# Reading a Mixed Acidic and Greasy Strand Site with a Nanobody Loop

The site on this target asks a binder to do several things at once. A β-strand offers backbone groups that another strand-like segment can pair with. Around it lie greasy side chains, which favor snug nonpolar contact, and acidic ones, which favor positive charge or hydrogen bonds. A good loop has to match each patch with the right chemistry.

The target is the DUF2750 domain-containing protein from *Planctobacterium marinum*, and the binder is a nanobody. No laboratory measurement stands behind this account: the structures and the effects on binding are all a model's predictions.

Target sequence: MDKNIQDLLNQPAEQRYNYLINQVKQHQQIWILADDVGAVMFNSEQEDCIGIWPDEAMAQLWCTDDWDHCKPMPITIDKWLKDWIPGLEEDEVSILVMPDSNDEGVVVEPWELAERLK

Starting nanobody sequence: QVQLVESGGGVVQTGDSLMLSCTVSGHIFSRYSSGWFRQTPRKQREFVAAITRKDGDTIYGNSVKGRFTVSRDNAKNMVYLRMNSLKPEDTAVYFCAVGRLTIVGGILLYNWDYWGQGTQVTVSS

Co-folded model of the target and the binder:
């Protein structure tokens, strides 16, 4: 697990995006970071973003430093498409896919991710 | 240029009520949602309450739900926290914060951009 995770994080952001899509379709859930308050947003290049991960282990790696109070939280693909996508679009929140150790990853709009998951 | 100034803290007795205020620089008040946090020396900062700028929706931490009320006054650029039925465990430094907040999927999405200096609330037995 840890070696496979490190290999994935070393891949280019677009390849991590493709990996996430495949994993989410297979497992029918997306992982975010949440705490007692709710879900944490990132600010990436002047965009508010929510981070997503393909599984609990990947999301757990982010629960350090400023994020050490967070826990991975799964969202079913049905709830993601029905409730989350429309809300994120309404409030202009983008999606940061599997950020690497430099907080970098593909940033996509909610409708774009939804199309990939269909 | 961005200033958040809390006031209204002090020493009160168990069961008392207290209202905290936070004055926010006017040029950012209208663009940001508001919230309150608290911290004791032995614990991590705890979320208390939040209120969205657009719809005025509120969310409360479990330990204060039903006892505390957050509100805002857009004309005065102020955020309030009314604390009722205070307990010794409410003793903390209370911080005002502003940020970009929304509610999606029944939960709060947040990024807290600016923080105040804090005001001490002490609840005696």
């Amino acid at each position: 697990m840890d070696k496979n995770i490190q290999d994935l994080l070393n891949q280019p952001a677009e390849q991590r995006y493709n990996y996430l899509i495949n994993q989410v379709k297979q497992h029918q859930q997306i992982w975010i970071l949440a705490d007692d308050v709710g879900a944490v947003m990132f600010n990436s290049e002047q965009e508010d973003c929510i981070g997503i991960w393909p599984d609990e282990a990947m999301a757990q790696l982010w629960c350090t430093d400023d994020w050490d109070h967070c826990k991975p939280m799964p969202i079913t693909i049905d709830k993601w498409l029905k409730d989350w996508i429309p809300g994120l679009e309404e409030d202009e929140v983008s999606i940061l896919v599997m950020p690497d150790s430099n907080d970098e990853g593909v940033v996509v709009e909610p409708w774009e991710l939804a199309e990939r998951l269909k | 240029q961005v200033q958040l100034v809390e006031s209204g803290g002090g020493v009160v007795q168990t069961g008392d009520s207290l209202m905290l205020s936070c004055t926010v620089s006017g040029h950012i008040f209208s663009r940001y949602s508001s919230g309150w946090f608290r911290q004791t020396p032995r614990k991590q900062r705890e979320f208390v309450a939040a209120i969205t700028r657009k719809d005025g929706d509120t969310i409360y931490g479990n330990s204060v739900k039903g006892r505390f009320t957050v509100s805002r006054d857009n004309a005065k650029n102020m955020v309030y926290l009314r604390m009722n039925s205070l307990k010794p465990e409410d003793t903390a430094v209370y911080f005002c914060a502003v940020g970009r907040l929304t509610i999606v999927g029944g939960i709060l999405l947040y990024n807290w951009d600016y923080w105040g200096q804090g005001t001490q609330v002490t609840v005696s037995s």

Residues are numbered sequentially along each chain. In the starting design, nearly all contacts come from the long CDR3 loop. Binder L108, Y110 and the target strand at A39 and M41 pair backbone to backbone. Binder R100 forms a salt bridge with target D48, T102 hydrogen-bonds to target D91, and V104, I107 and L109 meet a greasy surface around target W84. Each design below edits the working design, meaning the best so far.

## 1. W112F

Binder W112 sits near the end of CDR3 and has no steady contact with the target. The edit swaps one aromatic ring for a smaller one. Predicted affinity is about the same, and the working design stays as it was. F112 doesn't touch the target steadily either, which probably explains the small effect.

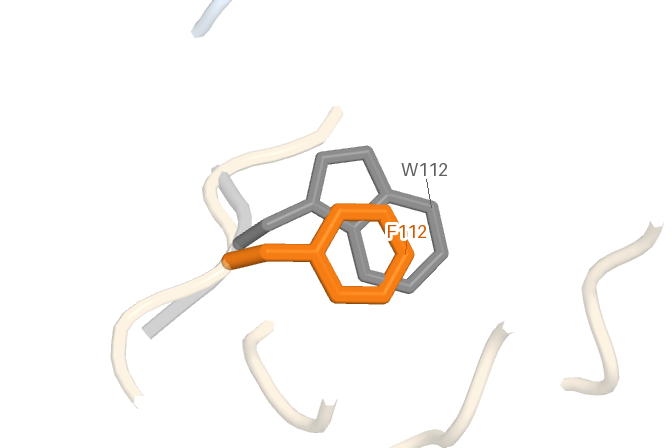
Close-up of W112F, old side chain gray and new one orange, with no target residue near enough to be drawn. Throughout, dashed lines are the polar contacts of just the one model drawn; the text goes by what most predictions agree on, which may be fewer bonds.

## 2. Y110L

Binder Y110 lies at the center of the strand pairing. Its side chain hydrogen-bonds to target D35 and rests against target V37, G38, A39 and V40. The edit puts leucine there. This design is much less likely to bind, by the model, and is set aside. The new side chain can't be placed reliably, so its contacts can't be read, but leucine has no polar group to offer D35, a likely part of the loss.

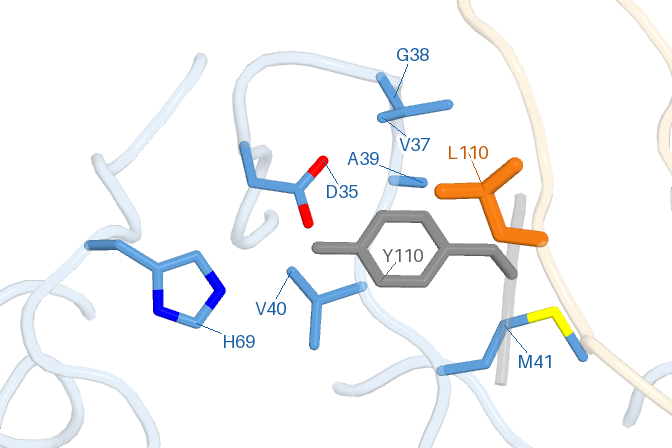
Close-up of Y110L with target D35, V37, G38, A39, V40, M41 and H69.

## 3. N111R

Binder N111, next along the loop, touches only target M41. The edit replaces this neutral side chain with a long, positively charged one. It is predicted to boost binding, and R111 joins the working design. R111 keeps the M41 contact and adds a salt bridge with target D48, and opposite charges are the likely reason for the gain. Binder R100 now also touches M41 and hydrogen-bonds to the backbone of target D91.

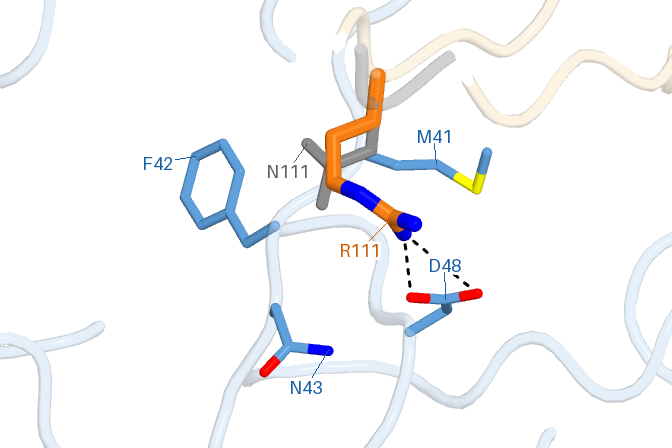
Close-up of N111R with target M41, F42, N43 and D48.

## 4. T102G + I107M

Binder T102 hydrogen-bonds to target D91, while I107 rests against target M73 and W84. One edit strips the first side chain away; the other exchanges a branched greasy side chain for a flexible one. The pair ranks level with the working design, which is kept. G102 only grazes D91, while M107 reaches target G38 and A39 as well as M73 and W84. Gains at one position may offset losses at the other, but the pair can't show this.

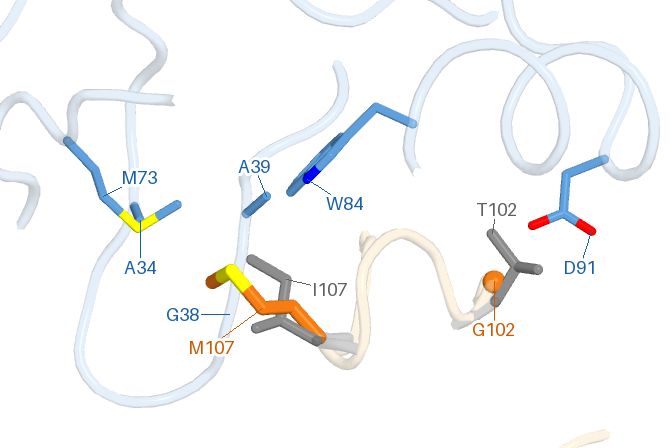
Close-up of T102G and I107M with target A34, G38, A39, M73, W84 and D91.

## 5. R100V + L108Y

Binder R100 holds its salt bridge with target D48, touches M41 and bonds to the backbone of D91. L108 pairs through its backbone with target A39. The edits bring in valine and tyrosine. Together they are expected to reduce affinity, and neither is carried forward. V100 keeps only the M41 contact, while Y108 keeps the backbone pairing. Valine's lack of charge may account for the drop, though the two edits aren't separated.

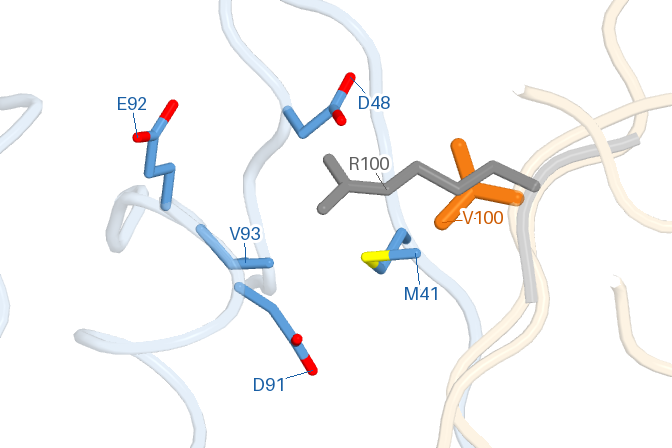
Close-up of R100V, edited alongside L108Y, with target M41, D48, D91, E92 and V93.

## 6. T102I + L109Y

Binder T102 again starts with its hydrogen bond to target D91, and L109 nestles against target A39, M41 and W84. The edits make the first side chain greasy and the second larger and aromatic. This design ranks far worse, leaving the working design unchanged. I102 touches D91 and V93 but loses the hydrogen bond; Y109 touches A39 and I50 but loses M41 and W84. Even a new salt bridge between binder K54 and target E90 doesn't rescue the prediction. Which edit does the harm is unclear here.

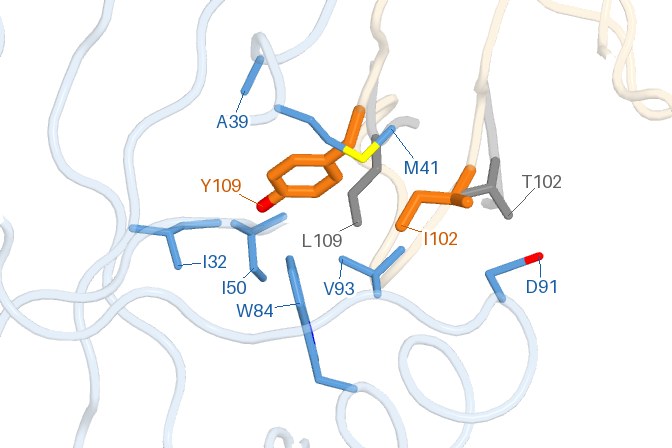
Close-up of T102I and L109Y with target I32, A39, M41, I50, W84, D91 and V93.

## 7. Y110M

Binder Y110 still bonds to target D35 and covers the strand from V37 to V40. Here the edit is methionine, greasy but more flexible than leucine. Predicted affinity is lower, and Y110 stays. M110 keeps the backbone pairing with A39 and M41 and touches V37 and G38, but the D35 hydrogen bond is gone. As with leucine, a nonpolar side chain can't replace that bond.

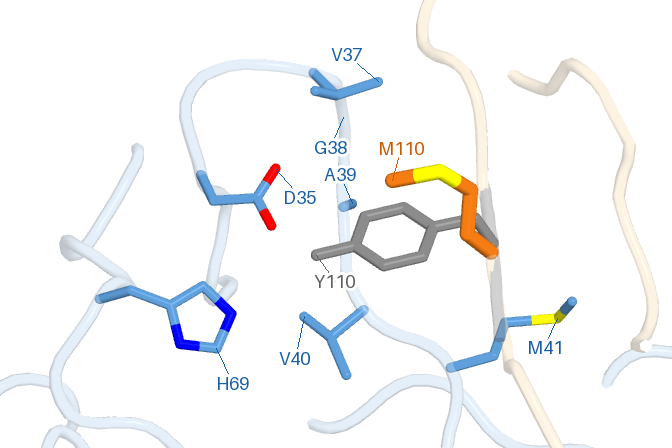
Close-up of Y110M with target D35, V37, G38, A39, V40, M41 and H69.

## 8. L108T + Y110H

Binder L108 contributes backbone pairing with target A39, and Y110 contributes the contacts just described. The edits place a small polar side chain at 108 and a smaller, polar aromatic one at 110. The model expects them to enhance affinity greatly, and both enter the working design. T108 adds a side-chain hydrogen bond to the backbone of target V37. H110 keeps the bond to D35 and the strand pairing, with less packing. Added polar contact is a plausible reason, but the credit is shared.

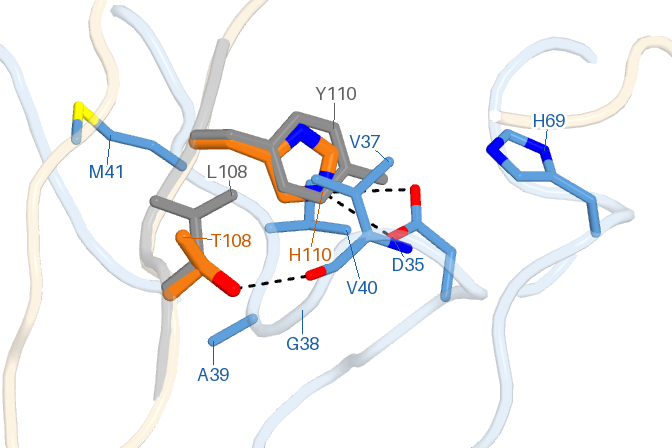
Close-up of L108T and Y110H with target D35, V37, G38, A39, V40, M41 and H69.

## 9. R111W

Binder R111 touches target M41 and forms a salt bridge with D48. The edit trades its charge for a large aromatic ring. This is predicted to diminish binding severely, and R111 remains. W111 gains contact with target N43 and still lies against M41 and D48, but contact alone probably doesn't make up for the lost charge pairing.

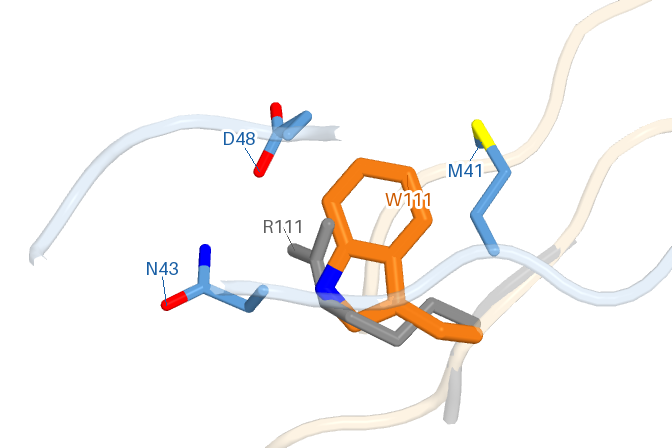
Close-up of R111W with target M41, N43 and D48.

## 10. R53K + T108L

Binder R53, in CDR2, has no steady target contact. T108 hydrogen-bonds to the backbone of target V37 and pairs with A39. The edits keep the charge at 53 and return leucine to 108. The result ranks worse, so R53 and T108 stay. K53 still makes no steady contact; L108 keeps the A39 pairing but loses the V37 bond. That loss is the likelier cause, though the edits came together.

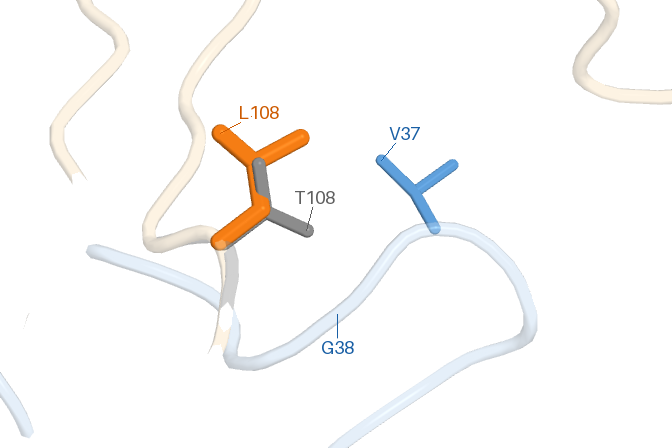
Close-up of T108L, edited alongside R53K, with target V37 and G38.

## 11. L109Y

Binder L109 now rests against target A39, M41, I50 and V93. The edit tests tyrosine at this position by itself. The design is far less likely to bind, by the model, and L109 is retained. Y109 has no dependable placement, so the contacts don't explain the result; tyrosine's extra size and polarity may suit this greasy spot poorly.

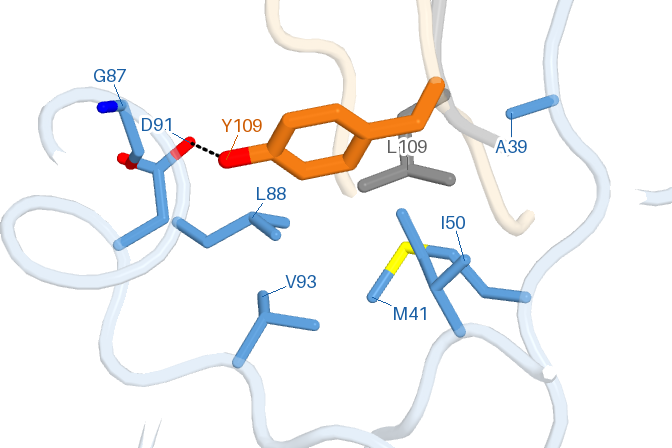
Close-up of L109Y with target A39, M41, I50, G87, L88, D91 and V93.

## 12. I107R

Binder I107 lies against target A39, M73 and W84. The edit puts a long, charged side chain in its place. Predicted affinity barely moves, and the working design keeps isoleucine. R107 loses A39 but still covers M73 and W84, perhaps because the chain of arginine is long enough to maintain that contact.

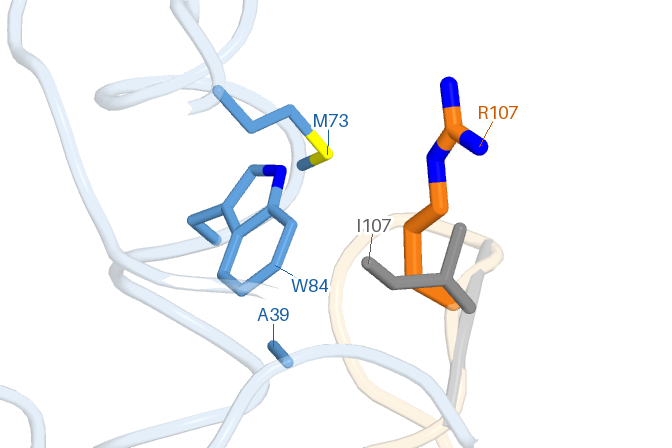
Close-up of I107R with target A39, M73 and W84.

## 13. R111Y

Binder R111 still pairs its charge with target D48 and touches M41. This edit offers an aromatic ring with a polar hydroxyl. Binding is predicted to weaken greatly, and the edit is dropped. Y111 touches M41 and N43 but has no salt bridge with D48, which again points to charge as the likely missing feature.

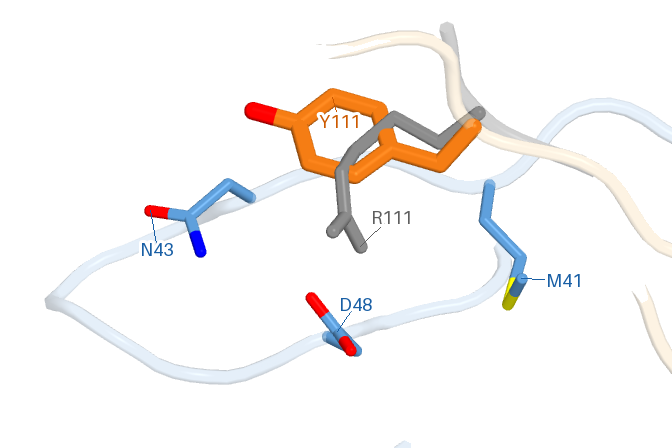
Close-up of R111Y with target M41, N43 and D48.

## 14. L101F + R111F

Binder L101 only grazes target V37, while R111 holds D48 and M41. Both become phenylalanine. The pair ranks far worse, and the working design stands. Neither new side chain is placed with confidence. Losing the positive charge at 111 fits the outcome, but L101F may also contribute.

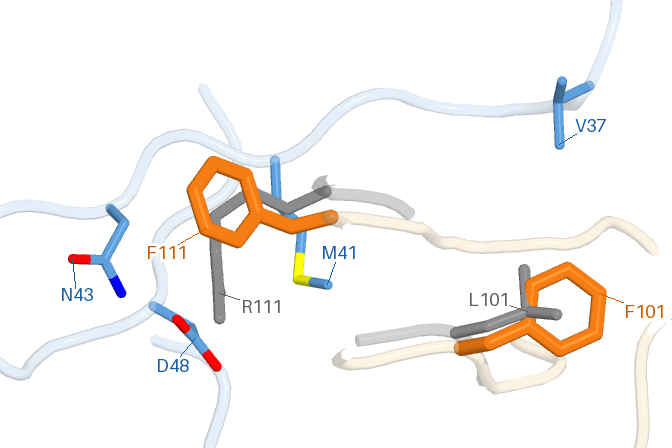
Close-up of L101F and R111F with target V37, M41, N43 and D48.

## 15. T102Y

Binder T102 hydrogen-bonds to target D91 and rests against it. The edit installs a much larger aromatic side chain that still has a hydroxyl. It is expected to reduce affinity, so T102 stays. Y102 touches M41, D91 and V93 and bonds to D48 instead of D91. Meanwhile binder R100 loses its contacts with M41 and the D91 backbone, so the larger side chain may disturb its neighbor.

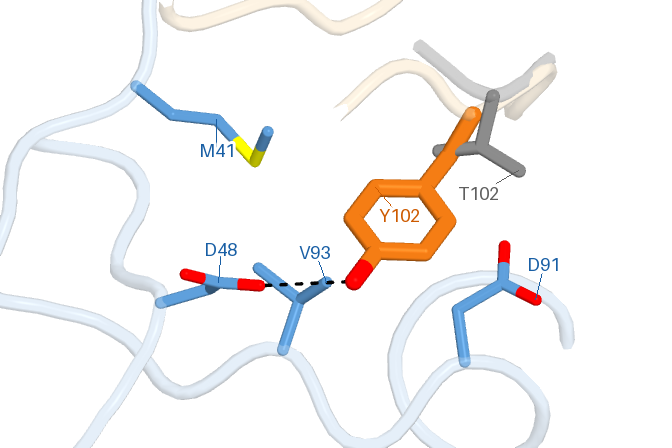
Close-up of T102Y with target M41, D48, D91 and V93.

## The final design

The best design carries N111R, L108T and Y110H, and its predicted affinity is far higher than the start's.

Final nanobody sequence: QVQLVESGGGVVQTGDSLMLSCTVSGHIFSRYSSGWFRQTPRKQREFVAAITRKDGDTIYGNSVKGRFTVSRDNAKNMVYLRMNSLKPEDTAVYFCAVGRLTIVGGITLHRWDYWGQGTQVTVSS

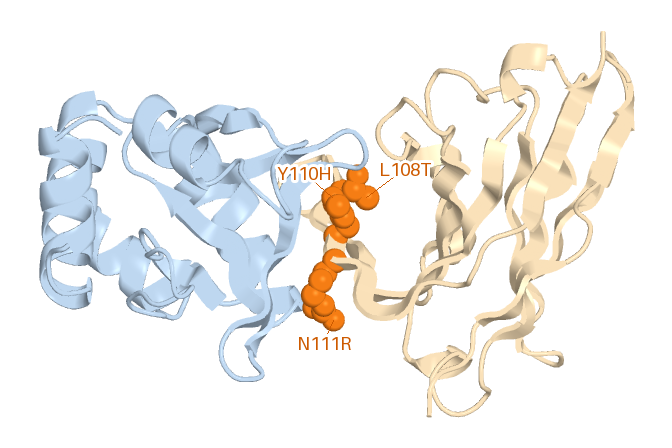
The whole final complex, target pale blue and binder pale orange, with the side chains changed by L108T, Y110H and N111R as orange spheres.

## What this target wants from a binder

The predictions favor a CDR3 that pairs with the target strand at A39 and M41 while its side chains answer the surrounding chemistry. Position 111 gives the clearest lesson: arginine, facing target D48, outranks asparagine, tryptophan and tyrosine, and phenylalanine fails alongside L101F. Position 110 favors a polar aromatic side chain that can bond to D35; leucine and methionine are best avoided.

Threonine at 108 looks favorable for its bond to the V37 backbone, though every test there included a second edit. Position 109 favors leucine over tyrosine against its greasy surroundings. Position 107 is tolerant, accepting arginine alone and methionine alongside T102G.

At 102, threonine is a sound choice and tyrosine a poor one, but the level result with glycine, paired with I107M, leaves the value of its D91 bond uncertain. Keeping arginine at 100 is sensible near D48, although its only replacement came with L108Y. V104, against W84, G87 and L88, was never varied, so its importance remains open.